# Fitting a minibinder to a Bacteroidota helix-turn-helix protein

A phenylalanine near the N-terminus, surrounded by basic residues, is the landmark of this site on a helix-turn-helix type 11 domain-containing protein from unclassified Bacteroidota. The binder is a 91-residue helical miniprotein. Every structure and binding effect here is computed, not measured.

Target sequence: MRFIDKKQKLDYLLSLISEQNTGTASQLAERLCISKPTAEKYLALLREDGHNIGYCTRRRTYYQISENK

Starting binder: SEVDRFALELASSKKLAEKFVLGMGKKYGLDDEEDKEDMLLFIKVAVAVAKGESAKELLKKDLMVVAKSELEARKIIRDTLIEGREIVKNL

Folding the sequences together gives this model.
């Protein structure tokens, strides 16, 4: 997987998290056409970039933990 | 354009190109030699597009990216240059 494709997948992942529409880690990996370990690496990269990312078991989605105001 | 000027600066300054590769690599997990070579090749593609070559054809040929149209291909290159400029600016 090459530079632009990796960048586009990470950008898309962040958009899915913002929409609360990722699914589980396995479903996210399938949607992005990557391995589950790679999907988990991408979530770690977004957290290192300063995004506060949680997981909602009931809704089966990753989401950004936003602060009020 | 300002993104075309940034592409030319990347191509003409080894230090700026190294900052681009380092910063983009850190943010997107692009840490192997193939990824680094692709980022350097992207700079060459961006310059060629700034000089009038087809973005769609060069993305497909050189970077293995298929865009639906020339307009979409130019947007991919533009967005990548804008991101790279912000990353380098903050190093």
């Amino acid at each position: 997987m090459r530079f632009i494709d990796k960048k586009q997948k990470l950008d898309y992942l962040l958009s899915l998290i913002s929409e609360q529409n990722t699914g589980t880690a396995s479903q996210l990996a399938e949607r992005l056409c990557i391995s589950k370990p790679t999907a988990e690496k991408y979530l770690a990269l977004l957290r290192e970039d300063g995004h506060n990312i949680g997981y909602c078991t009931r809704r089966r989605t990753y989401y950004q933990i936003s602060e009020n105001k | 354009s300002e993104v075309d000027r940034f592409a030319l600066e990347l191509a003409s300054s080894k230090k700026l190109a190294e900052k681009f590769v380092l910063g983009m690599g850190k943010k997107y997990g692009l840490d192997d030699e193939e990824d680094k070579e692709d980022m350097l090749l992207f700079i060459k593609v961006a310059v060629a597009v700034a000089k009038g070559e087809s973005a769609k054809e060069l993305l497909k040929k050189d970077l293995m990216v298929v865009a639906k149209s020339e307009l979409e291909a130019r947007k991919i290159i533009r967005d990548t240059l804008i991101e790279g400029r912000e990353i380098v600016k903050n190093l």

Residues belong to the binder unless labelled as the target's. Initially, Met24, Leu30, Met39, Phe42 and Thr80 surround target Phe3. Glu34 and Asp38 pair with target Arg2, Asp35 with target Lys6, and Lys27 with target Asp49, while Tyr28 hydrogen-bonds to target Asp11. Each trial mutates the incumbent, the best design so far, and is compared with it.

## 1. Asp62

Mutating aspartate 62 to tyrosine, in helix 4, is predicted to be deleterious. The aspartate has no lasting target contact, whereas the ring reaches target Met1. However, Asp38 loses its salt bridge to target Arg2 and Val65 leaves target Ile4, probably a poor trade for contact with a chain end.

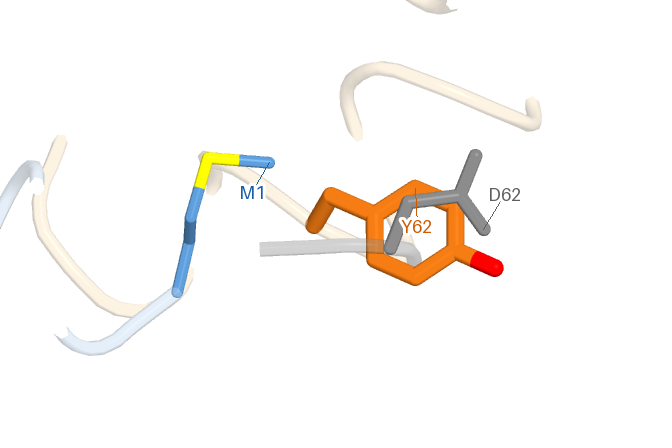
Aspartate 62 to tyrosine beside target Met1, with the old binder overlaid on the new pose (old side chain gray, new orange, target residues blue). The close-ups each come from a single predicted structure, whose polar contacts are dashed; the text follows the consensus of the predictions, so the two can differ.

## 2. Lys27 and Met64

Lysine 27 to tyrosine (helix 2) with methionine 64 to tryptophan (a loop) ranks far worse. Lys27 normally pairs with target Asp49, which tyrosine has no charge to match, and Met64 only grazes target Arg2. The variant cannot be placed reliably, and either mutation could be responsible.

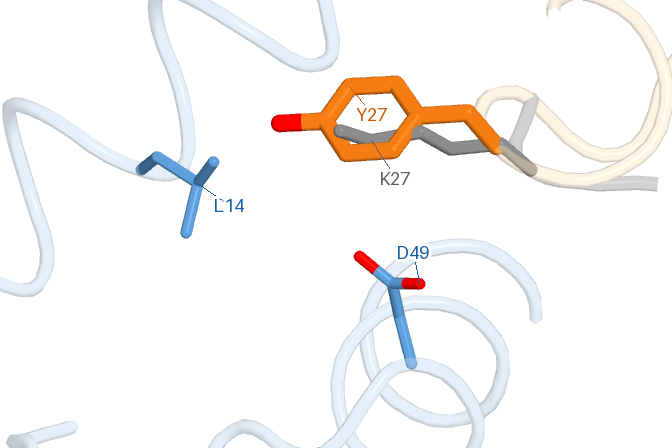
Lysine 27 to tyrosine, with target Leu14 and Asp49.

## 3. Phe42

Changing phenylalanine 42 to lysine, in helix 3, gives a large predicted loss. The original ring lies against target Phe3 and Ile4. No dependable pose emerges for the lysine variant, plausibly because a charge is costly to bury against these nonpolar side chains.

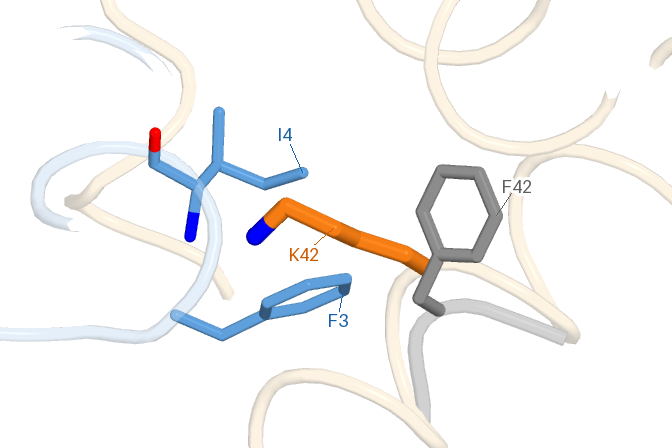
Phenylalanine 42 to lysine, overlaid on the earlier pose, with target Phe3 and Ile4.

## 4. Met64

With methionine 64 to lysine, predicted binding is weaker. The loop residue goes from brushing target Arg2 to touching target Met1, while Asp35 loosens against target Lys6 and Asp38 leaves target Phe3. Extra positive charge may suit this basic patch poorly.

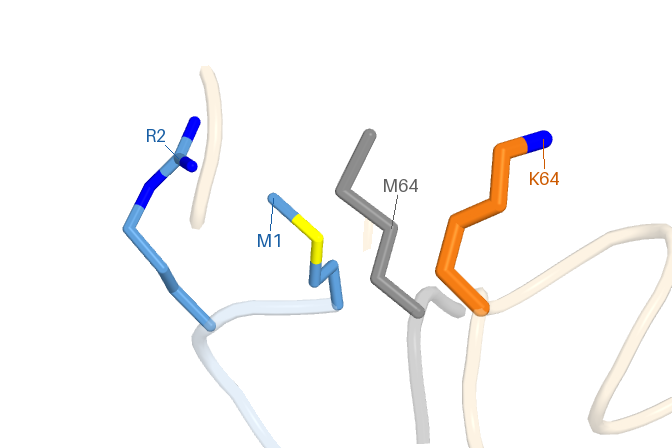
Methionine 64 to lysine, with target Met1 and Arg2.

## 5. Glu83

Glutamate 83 to aspartate, in helix 5, is predicted to be beneficial. Glutamate merely rests against target Lys7, but the shorter aspartate also forms a salt bridge with it. That pairing apparently outweighs the nearby like charge of target Asp11. This variant becomes the incumbent.

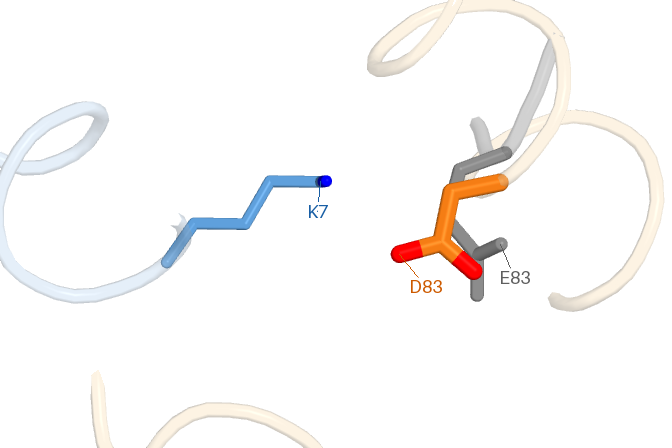
Glutamate 83 to aspartate, with target Lys7.

## 6. Asp31 and Ile76

Aspartate 31 to glutamate (a loop) plus isoleucine 76 to leucine (helix 5) is predicted to be severely damaging. Position 31 stays off the target, and Leu76 adds target Gln8 to the existing contact with target Ile4. Asp35 loses its bridge to target Lys6 and Asp38 leaves target Phe3, though these shifts hardly explain so large a drop.

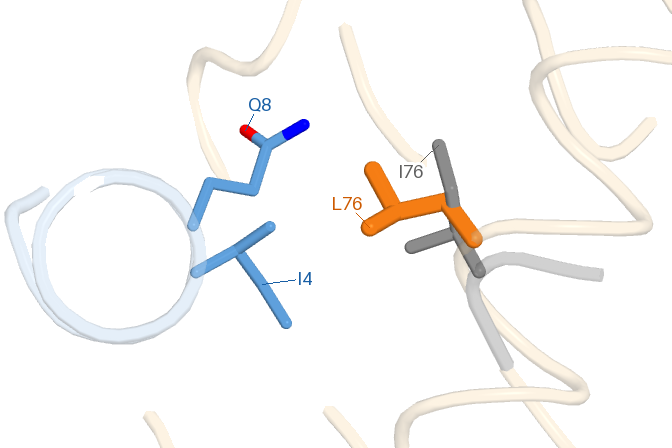
Isoleucine 76 to leucine, with target Ile4 and Gln8.

## 7. Asp35 and Phe42

In helix 3, aspartate 35 to methionine with phenylalanine 42 to tryptophan ranks much worse. The modelled complex is too uncertain to read. Methionine cannot keep the salt bridge to target Lys6, and tryptophan may crowd target Phe3 and Ile4, but the effects cannot be separated.

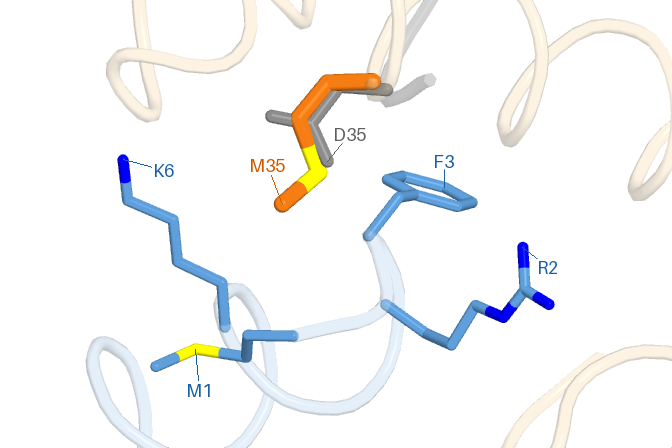
Aspartate 35 to methionine, with target Met1, Arg2, Phe3 and Lys6.

## 8. Leu30 and Met39

Leucine 30 to aspartate (a loop) and methionine 39 to phenylalanine (helix 3) together make predicted binding far weaker. Both original residues touch target Phe3, and Leu30 also meets target Lys6. The new pose is unreliable. Either a charge or a rigid ring could spoil the nonpolar fit.

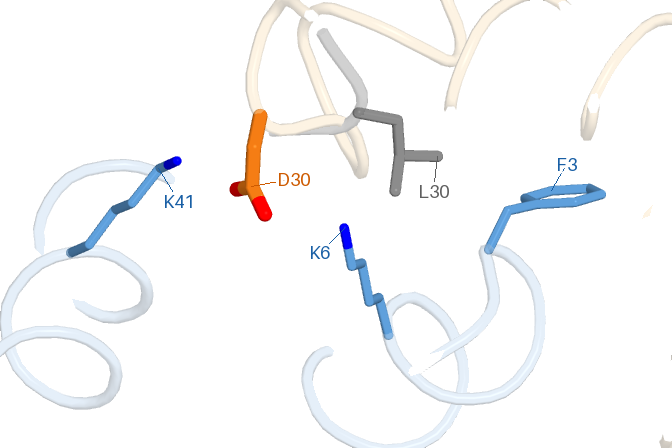
Leucine 30 to aspartate, overlaid on the earlier pose, with target Phe3, Lys6 and Lys41.

## 9. Asp62

Aspartate 62 to tyrosine, now alongside Asp83, ranks worse. Tyr62 again reaches target Met1, this time adding a backbone hydrogen bond. As in trial 1, Val65 leaves target Ile4, suggesting that gripping the terminus comes at the expense of this nonpolar contact.

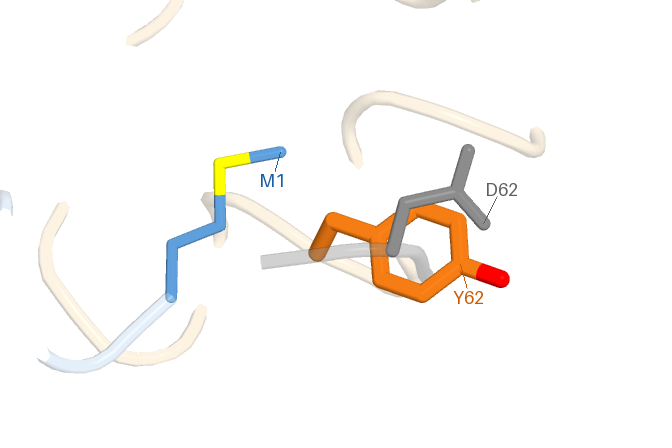
Aspartate 62 to tyrosine, with target Met1.

## 10. Leu59 and Asp62

Combining leucine 59 to serine and aspartate 62 to lysine, both in helix 4, brings a large predicted loss. Leu59's faint contact with target Ile4 disappears, and Lys62 finds no partner. Despite a new bridge from Asp32 to target Arg2, Tyr28 loses its hydrogen bond to target Asp11. Poorer helix packing or added positive charge might contribute.

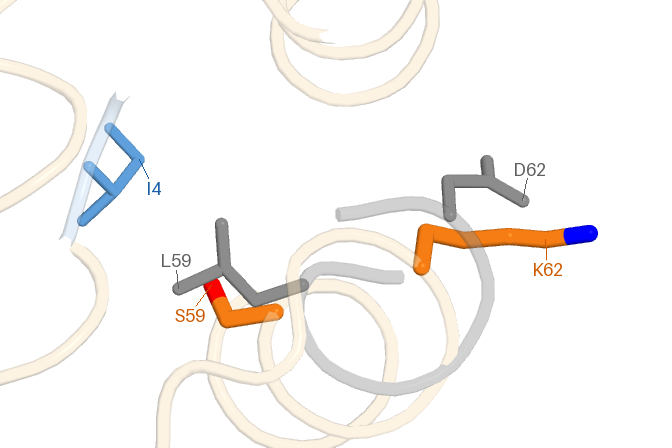
Leucine 59 to serine and aspartate 62 to lysine, with target Ile4.

## 11. Leu8 and Val66

Leucine 8 to lysine (helix 1) with valine 66 to aspartate (a loop) is predicted to be advantageous. Neither position holds a target contact before or after, so contacts do not explain the gain. Charged side chains may simply suit these spots on the binder. Both mutations enter the incumbent.

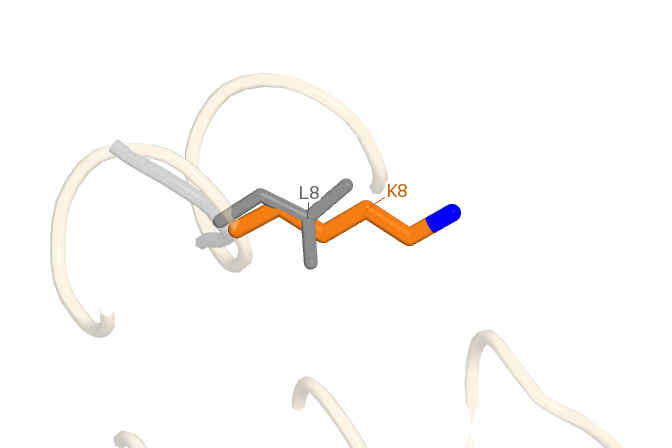
Leucine 8 to lysine, with no target residue close enough to draw.

## 12. Tyr28 and Phe42

Predicted binding is weaker after tyrosine 28 to phenylalanine (helix 2) and phenylalanine 42 to leucine. Phe28 still lies against target Lys7 and Leu10, but lacks the hydroxyl that bonds to target Asp11. Leu42 keeps target Phe3 but no longer reaches target Ile4. Either loss could matter.

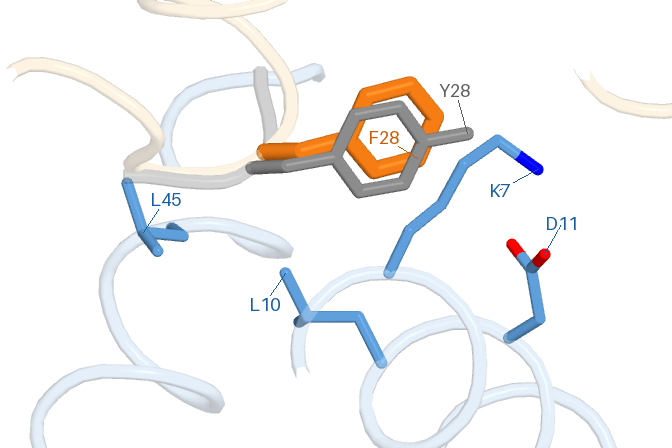
Tyrosine 28 to phenylalanine, with target Lys7, Leu10, Asp11 and Leu45.

## 13. Lys27 and Met64

Lysine 27 to arginine with methionine 64 to glutamine is predicted to be deleterious. Arginine preserves the salt bridge to target Asp49, and glutamine adds a hydrogen bond to the contact with target Arg2. The contacts look at least as good and leave the result unexplained.

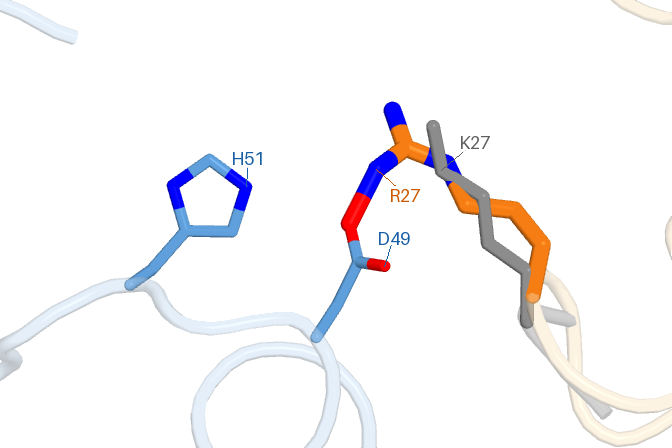
Lysine 27 to arginine, with target Asp49 and His51.

## 14. Met64 and Gly84

Methionine 64 to glycine plus glycine 84 to alanine (helix 5) yields a predicted gain. Position 64 largely withdraws from target Arg2, as does Glu34, while Asp62 gains a backbone hydrogen bond to that arginine. Position 84 remains off the target. Glycine may relax the loop and alanine may steady the helix, but neither is tested alone. Both are carried forward.

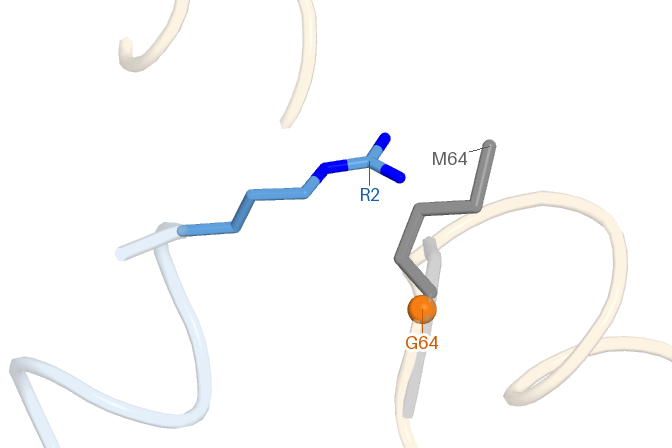
Methionine 64 to glycine, with target Arg2.

## 15. Phe42

Phenylalanine 42 to asparagine ranks far worse. Asparagine still touches target Phe3 and Ile4, and Leu63 and Thr80 gain contacts with that patch. Touching is apparently not enough: a small polar amide is a poor substitute for a broad hydrophobic ring, consistent with the lysine result.

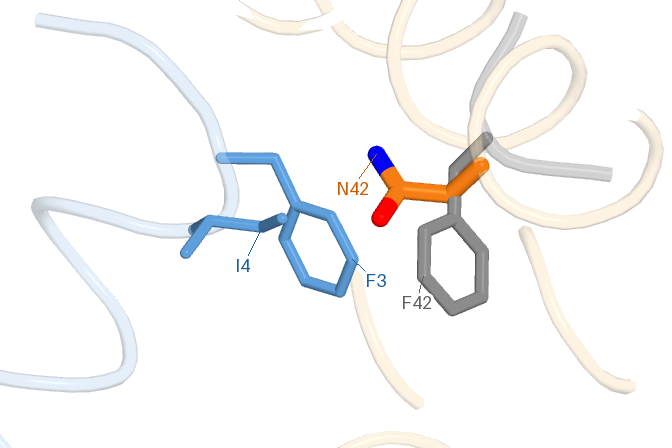
Phenylalanine 42 to asparagine, with target Phe3 and Ile4.

## 16. Asp38 and Asp83

Aspartate 38 to glutamine (helix 3) with aspartate 83 to tyrosine is predicted to be strongly deleterious. The pair removes the acids that bridge to target Arg2 and Lys7, respectively, and no trustworthy pose remains. Lost charge pairing is a likely cause, although tyrosine's bulk could also matter.

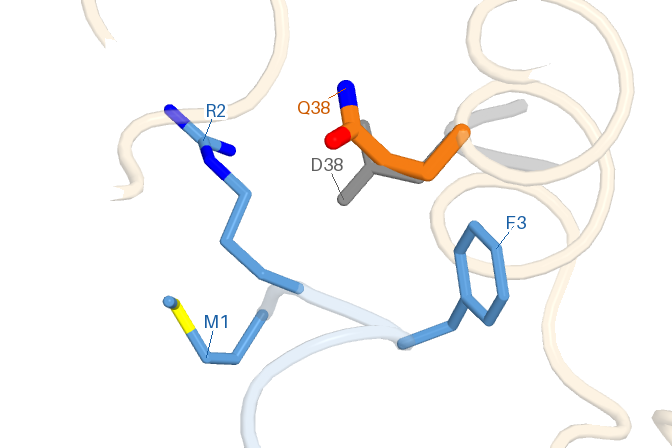
Aspartate 38 to glutamine, with target Met1, Arg2 and Phe3.

## 17. Ile76

Isoleucine 76 to methionine produces a predicted loss. Isoleucine lightly brushes target Ile4 and Gln8, whereas methionine settles against the glutamine alone. Since leucine also appears in a losing variant, isoleucine's compact, beta-branched shape may fit best here.

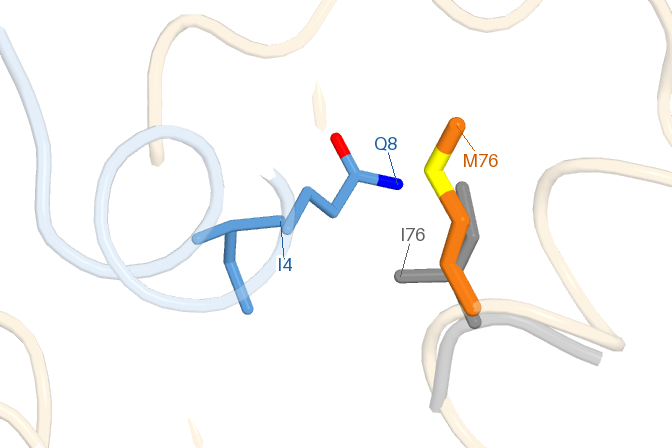
Isoleucine 76 to methionine, with target Ile4 and Gln8.

## 18. Leu30 and Asp83

Leucine 30 to isoleucine with aspartate 83 to leucine makes predicted binding much weaker. Ile30 keeps target Phe3 but loses target Lys6, as does the Asp35 salt bridge. Leu83 cannot pair with target Lys7 and scarcely reaches it, and Met24 leaves that lysine too.

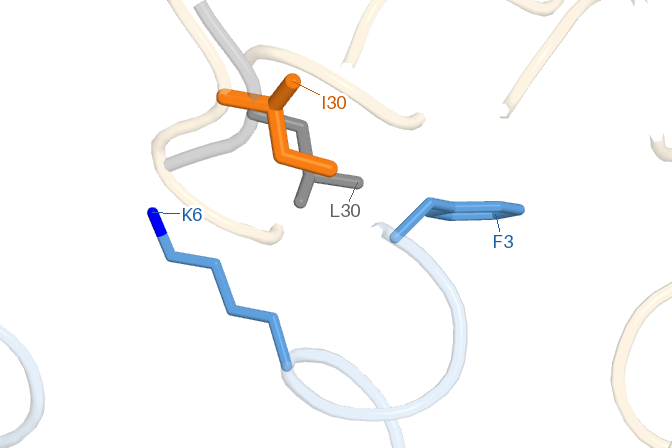
Leucine 30 to isoleucine, with target Phe3 and Lys6.

## 19. Leu30 and Asp35

Leucine 30 to isoleucine with aspartate 35 to glutamine is predicted to be neutral, and the incumbent stays. Both positions release target Lys6, and Phe42 slips off target Phe3. Gln35 instead bonds to the backbone of target Met1, while the backbones of Tyr28 and Gly29 bond to target Lys6, perhaps compensating. Because Ile30 is tolerated here, Leu83 is the likelier culprit in trial 18.

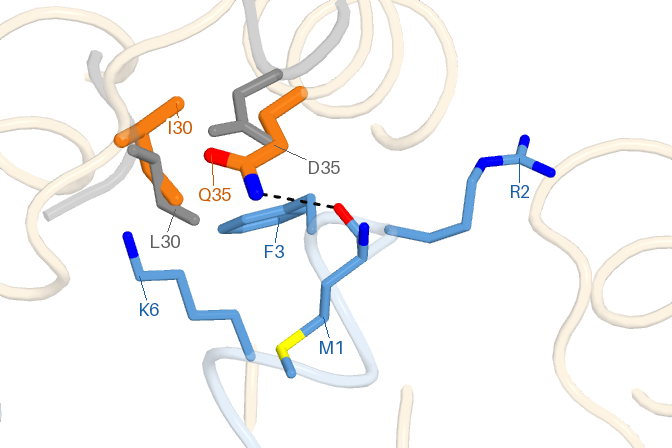
Leucine 30 to isoleucine and aspartate 35 to glutamine, with target Met1, Arg2, Phe3 and Lys6.

## What this target wants

The overall best is the design from trial 14, carrying Lys8, Gly64, Asp66, Asp83 and Ala84. It ranks far better than the start and has a confidently predicted interface.

Final binder: SEVDRFAKELASSKKLAEKFVLGMGKKYGLDDEEDKEDMLLFIKVAVAVAKGESAKELLKKDLGVDAKSELEARKIIRDTLIDAREIVKNL

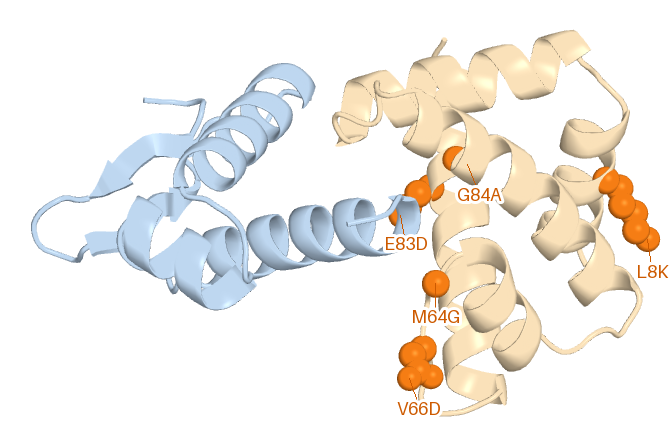
The final complex, with the target pale blue, the binder pale orange and side chains differing from the start as orange spheres.

The predictions favor a hydrophobic cradle for target Phe3 and Ile4, built from Met24, Leu30, Met39, Phe42 and Val65. Phenylalanine is preferred at 42 and isoleucine at nearby 76, while position 30 can accept isoleucine.

Around that cradle, they favor acids facing the target's basic residues. Asp83 opposite target Lys7 has the clearest support. Asp38 meets target Arg2, and Asp32 and Asp35 meet target Lys6, though the Asp35 bridge appears replaceable. Lys27 and Tyr28 complement target Asp49 and Asp11, and look worth keeping on the evidence of paired mutations only.

The predictions argue against polar or charged side chains at 42, nonpolar or aromatic replacements for Asp83, lysine at 64, and a bulky residue at 62 reaching for target Met1.